Editing a minibinder against a polyketide cyclase

The target is a polyketide cyclase from Comamonadaceae, possibly one domain of the protein: MFFREFKTTTTASRATVWALWSDVNRWSTWNPGVEQATLVGPFAVGNSFSMTPSGQDALTTRLTHVEEGLAFTDETVLGDISVTVEHRIVPQDPGLLSIVYSARVTGPGAEHIGAAITSDFDEVLDALVKLAEREVATA

The starting design is a 66-residue minibinder: MKKLKKLTASIFRRDGKKTTLLKTISVDVLVASPEDKHRAKRKVHSELKKKYAGLPGVFFVLGFEN

A model of the two together, with the target as the first chain:
Amino acid sequence: MFFREFKTTTTASRATVWALWSDVNRWSTWNPGVEQATLVGPFAVGNSFSMTPSGQDALTTRLTHVEEGLAFTDETVLGDISVTVEHRIVPQDPGLLSIVYSARVTGPGAEHIGAAITSDFDEVLDALVKLAEREVATA
Amino acid sequence: MKKLKKLTASIFRRDGKKTTLLKTISVDVLVASPEDKHRAKRKVHSELKKKYAGLPGVFFVLGFEN
């Protein structure tokens, strides 16, 4: 089993961060870990989306938890392998949010898979908050 | 500034619900920008796709070591 957690802080609003997360079809425009992503229908529990991680094969991922403005979790199942990524917005102080990604992998090769899929999570979090902060500044 | 980074690829095969790690390979890549990482990943992934094209159920997981 693999588990790792990644955190960053931002002055962006909860609504701005949520808008970036819930618009799956635009992830490839800002998320360096995503070459392509397509969601048909609502950003809601039980719905699946296709995603091509950077330099990887395309996969299908399912939304397993969605708390609007707060958190979402996706799960990718490949036989006896399960990859789960939880994303959370956690208020810290007035005007400051903590953004938390937690990755869990179970099954054969979990440590190899976990290390690979999370190797760019610091860059992904940095890209997210930089964009979110720019959109607030221009709004 | 360019730095030498290690790109690791793990080759898996899925047969029904059973998954087996077939092989792990590593390649040293000179990286000056995030685009160099993406280019290297795409190149290695394409080469692996060709090499394993005849074997059903094969998939790859690529990542840079930090």

The site on the target has a polar side, made of the loop from S54 to D57 and nearby E35, and a greasier side, with L78, I81 and the helix residues H112 and I113. The binder's helix lies along the polar loop, its strands cover the greasy patch, and its K37 and N66 reach target E123 and S119. Every structure and binding effect we discuss is a model prediction, and none is an experimental finding.

We begin with H45->N, in the binder's helix. Predicted affinity for the target, with the starting design as reference, increases. The histidine lay against target G55, Q56 and D57 and hydrogen bonded to D57. Asparagine keeps only the hydrogen bond, while binder K49 settles against D57 and binder L62 against Q56. Perhaps a smaller polar side chain supplies the useful bond and lets its neighbors come closer. We carry N45 forward.

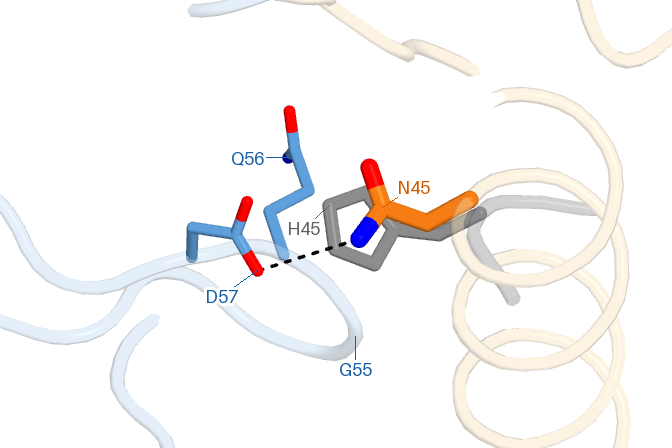
H45->N beside target G55, Q56 and D57, with the old side chain gray, the new one orange and the target's residues blue. Throughout, dashed lines are the polar contacts of just the one model drawn; the text counts only contacts that most of the models share.

The second trial combines H38->F and N45->I in the helix with V61->L in the third strand. What these edits do to predicted binding is weaken it greatly. F38 spreads over target E35, S54 and G55 but loses the histidine's hydrogen bond to S54. I45 touches Q56 and gives up the bond to D57, while L61 meets I113 as valine did. Hydrocarbon facing a polar loop is a plausible cause, although we cannot divide the blame. All three edits are dropped.

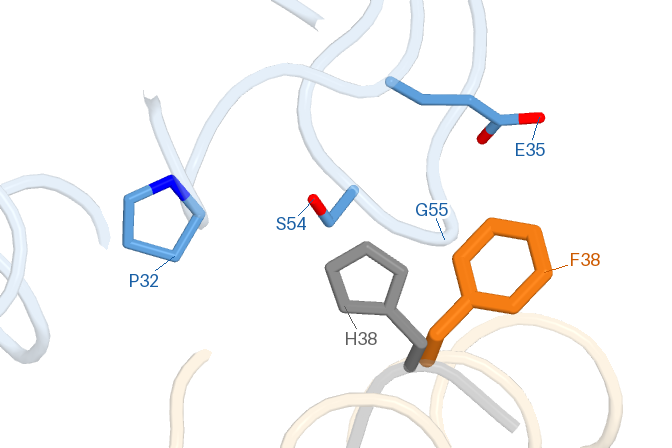
H38->F with target P32, E35, S54 and G55.

Next come T19->A in the second strand, and H38->R and S46->N in the helix. Under these edits, modelled binding is better than for the best design so far. A19 loses threonine's side-chain hydrogen bond to target D80 but retains the backbone bond and the contact with I81. R38 rests against S54 without hydrogen bonding to it, and position 46 has no lasting contact before or after.

Notice binder R42, which now lies against target G55 and hydrogen bonds to the backbone of G55 and Q56, while binder F64 loses a backbone bond to S119. A closer fit along the loop may explain the gain, but no single edit can claim it. All three are kept.

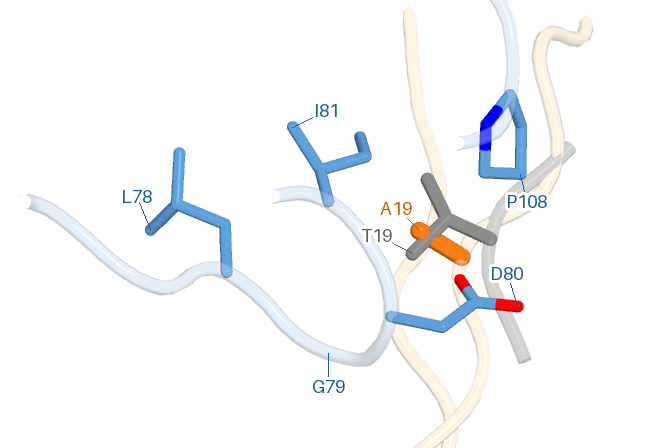
T19->A with target L78, G79, D80, I81 and P108.

Now take N45->S, L62->Y and, at the binder's C-terminus, N66->T. Edited this way, the binder is expected to bind much less strongly than the best design so far. Serine seems too short to reach target D57 and only grazes G55. Y62 keeps leucine's contacts with Q56, and position 66 only brushes S119 either way. Binder F64 regains its bond to S119, but R42 loses its new backbone bonds and K41 leaves G55. The grip on the polar loop appears to loosen, and we discard the set.

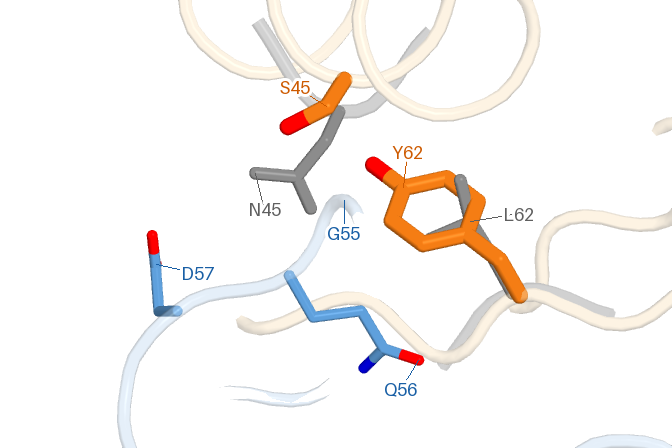
L62->Y and N45->S with target G55, Q56 and D57.

The fifth trial swaps two basic residues in the helix, R38->K and K41->R. Computed affinity, relative to the best design so far, decreases. Position 38 moves from target S54 to E35, while R41 lies against G55 just as lysine did. Charge is unchanged, so shape or reach probably matters here, perhaps through the lost S54 contact. Neither edit stays.

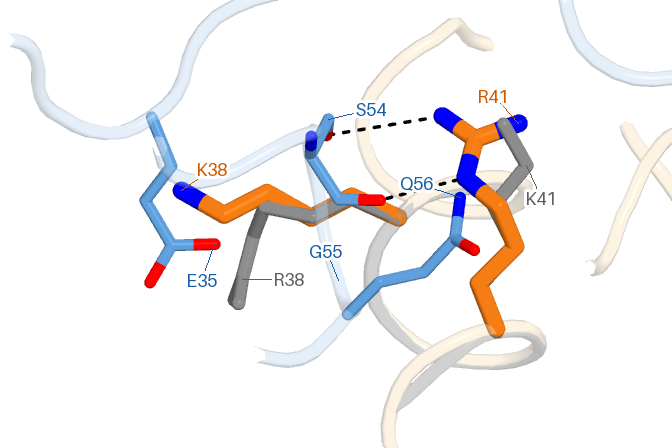
K41->R and R38->K with target E35, S54, G55 and Q56.

We return to the second strand with A19->V. What this does to predicted binding is leave it about as it is in the best design so far. Valine makes the same backbone hydrogen bond to target D80 and the same contact with I81. A backbone bond needs no particular side chain, and the extra methyl groups apparently add little. We stay with alanine.

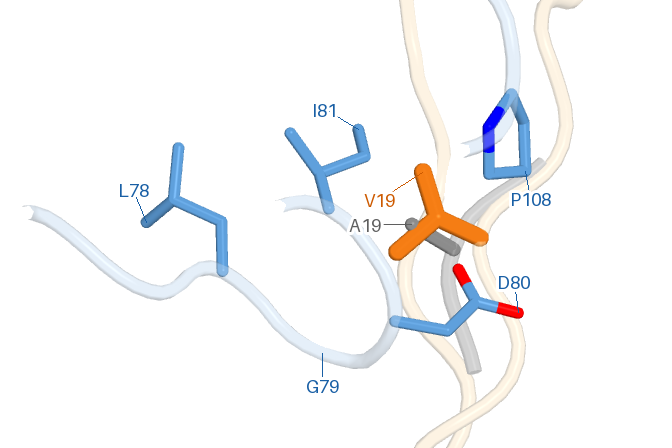
A19->V with target L78, G79, D80, I81 and P108.

The next trial pairs L21->I, in the same strand, with K37->V in the helix. Under this pair, modelled binding is far worse than for the best design so far. I21 sits against target H112, which leucine only skimmed in this comparison. But K37 formed a salt bridge with target E123, and valine, short and uncharged, makes no lasting contact. The lost bridge is the likelier cause, though the edits are not tested separately. Both are dropped.

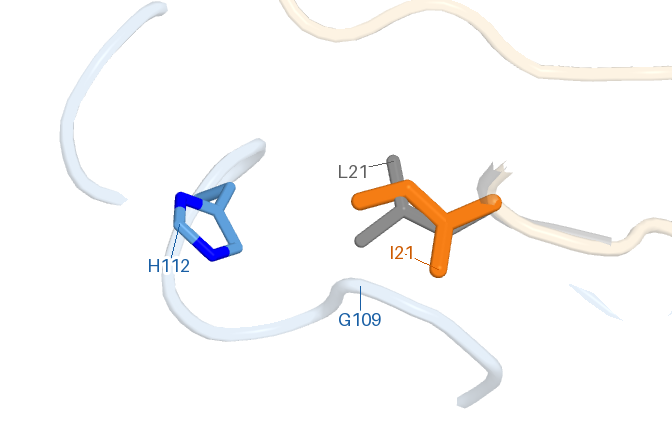
L21->I with target G109 and H112.

Then we have K18->H and A19->K in the second strand, with K41->Q in the helix. With these edits, the binder is predicted to bind far less strongly than the best design so far. Beforehand, K18 brushed target G79 and D80, A19 met D80 and I81, and K41 lay against G55. The variant cannot be placed reliably on the target, so we have no new contacts to read. A long, charged lysine may fit poorly beside I81, but that is conjecture. None of these is kept.

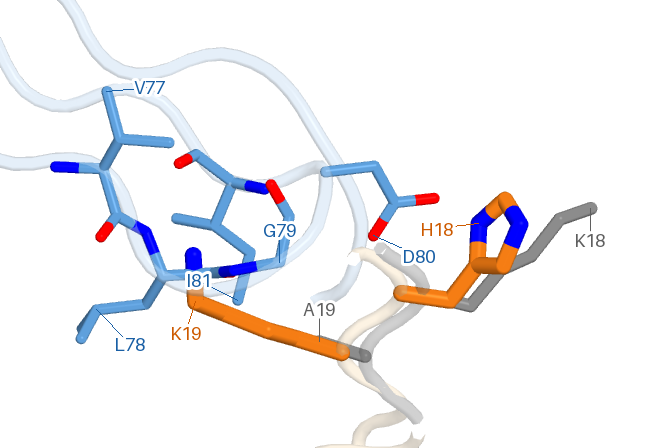
A19->K and K18->H, with the variant laid onto the earlier design's pose, beside target V77 through I81.

The ninth trial makes K17->T in a binder loop and K49->R in the helix. Predicted affinity, with the best design so far as reference, is roughly maintained. Position 17 bonds to target D80 backbone to backbone, which threonine can do as well as lysine. R49 lies less closely against D57 but preserves the salt bridge, as a positive side chain might be expected to. We keep both lysines.

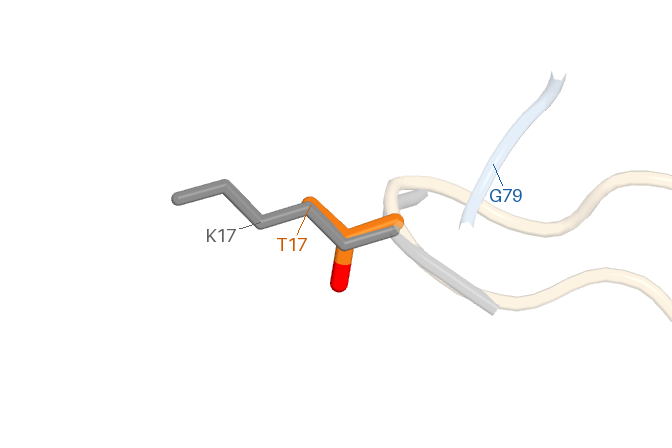
K17->T beside target G79.

We move to the first strand for S10->L and F12->H. What they do to computed binding is weaken it sharply against the best design so far. L10 reaches target H112 and I113, where serine hardly met H112. However, F12 nestled among I81, G109 and I113, and histidine retains only I113. A smaller, more polar ring probably covers this greasy patch poorly, and the added leucine evidently does not rescue the pair. We drop both.

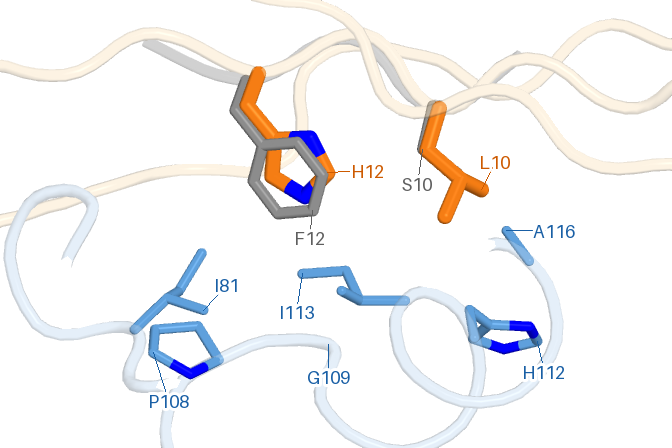
F12->H and S10->L with target I81, P108, G109, H112, I113 and A116.

Next are R14->L in the first strand and T24->V in the second. Under these edits, predicted binding is better than for the best design so far. Arginine lay against target L78 and G79, which leucine only grazes. Meanwhile V24 settles onto H112, which threonine scarcely reached. Replacing a hydroxyl with a methyl may suit the face of that ring, and removing a charge beside L78 may also help. We cannot separate these effects, and both edits go forward.

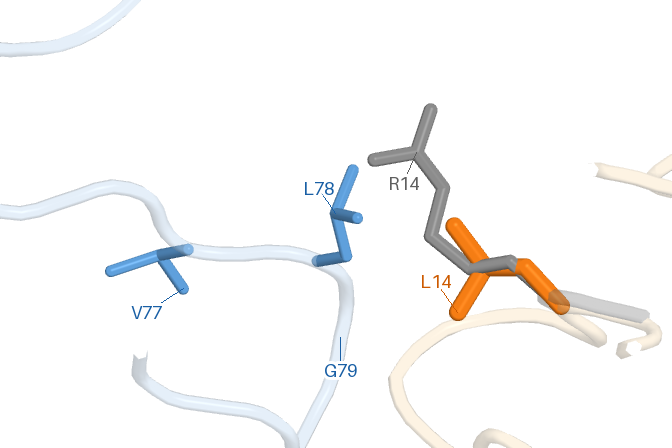
R14->L with target V77, L78 and G79.

The twelfth trial brings K3->T and R13->V, both in the first strand. So edited, the binder is expected to bind about as strongly as the best design so far. Neither position has a lasting contact with the target before or after, which probably explains why removing these charges matters so little. The edits are not retained.

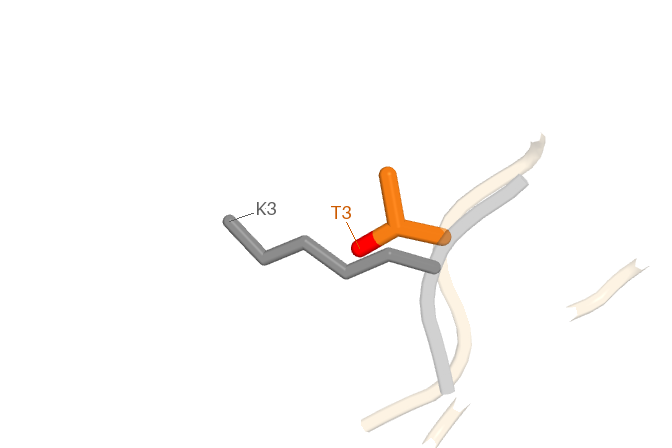
K3->T, with no target residue close enough to be drawn.

Now consider E35->K, in the binder's helix. Modelled affinity, relative to the best design so far, is essentially maintained. This E35 is the binder's own, and neither it nor the lysine steadily touches the target. Even a charge reversal seems to count for little without a partner. The glutamate stays.

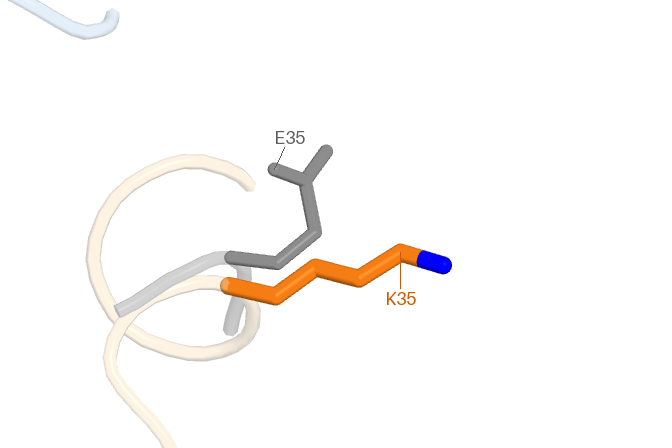
Binder E35->K, with no target residue near enough to be drawn.

The following trial combines K17->D, L62->F and N66->H. What these edits do to predicted binding is weaken it, compared with the best design so far. D17 keeps the backbone bond to target D80, and F62 keeps both the backbone bond to Q56 and the contact with it. H66, though, loses asparagine's hydrogen bond to the backbone of S119. That loss could matter, as could placing a negative charge near D80. We keep none of them.

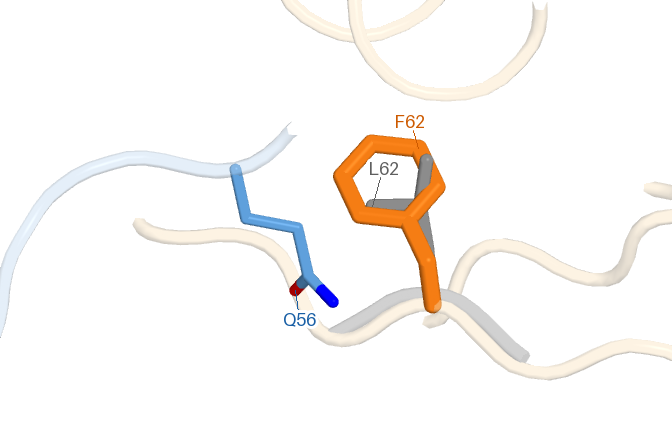
L62->F beside target Q56.

Back in the helix, we try R42->K. Under this edit, computed binding is much the same as for the best design so far. Arginine formed salt bridges with target E35 and D57 and engaged both G55 and Q56. Lysine keeps the E35 bridge, along with the backbone bond and contact with G55, and loses the rest. What remains may be the part that matters most. We retain arginine.

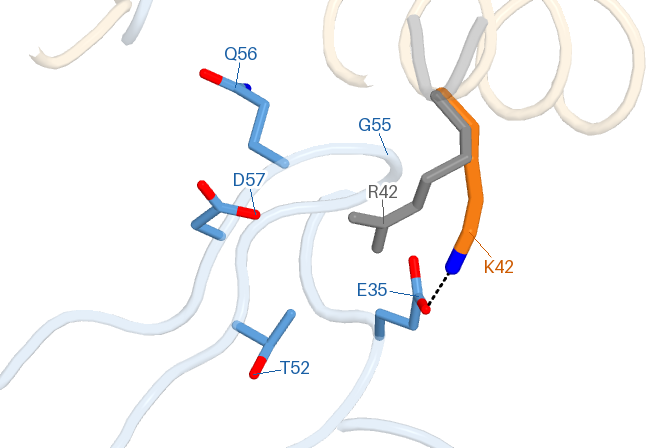
R42->K with target E35, T52, G55, Q56 and D57.

The sixteenth trial pairs V61->L with N66->Q. With these edits, the binder is predicted to bind less strongly than the best design so far. L61 still meets target I113, and Q66 still bonds to the backbone of S119, but binder L21 loses contact with H112. The longer side chains may shift the sheet, though the contacts do not settle the cause. Both variants containing L61 fare worse, each with other edits present. We drop the pair.

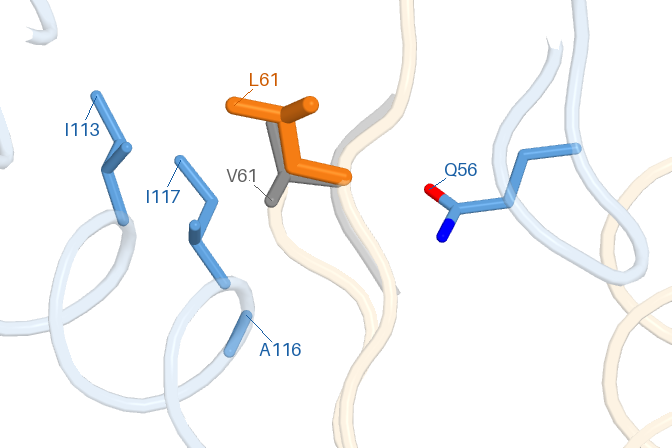
V61->L with target Q56, I113, A116 and I117.

The best design overall carries R14->L, T19->A, T24->V, H38->R, H45->N and S46->N, and its sequence is: MKKLKKLTASIFRLDGKKATLLKVISVDVLVASPEDKRRAKRKVNNELKKKYAGLPGVFFVLGFEN

It is predicted to bind far better than the starting design, and its interface is modelled with confidence.

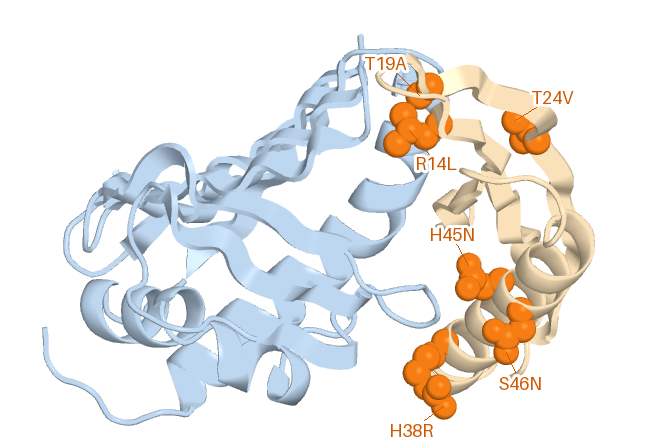
The final complex, with the target pale blue, the binder pale orange and the side chains that differ from the start as orange spheres.

So what does this target want? Along its polar loop, the predictions favor a compact hydrogen-bonding side chain at binder position 45, with asparagine reaching target D57. They favor positive charges at binder 37, 42 and 49, facing target E123, E35 and D57, and either lysine or arginine appears to serve at 42 and 49. Binder R38 and K41 are best left against target S54 and G55.

On the greasy side, the predictions favor binder F12 among target I81, G109 and I113, with nonpolar L21 and V24 against H112, F59 against L78 and V61 against I113. Binder positions 17, 19 and 62 hold backbone bonds to target D80 and Q56, with alanine or valine suiting 19, and N66 reaches target S119.

The changes to avoid, all inferred from combined edits, are hydrocarbon side chains at 38 and 45, serine at 45, loss of the charge at 37, a polar ring at 12, lysine at 19 and extra length at 61. Editing binder positions that make no contact, such as 3, 13 and 35, is predicted to change little.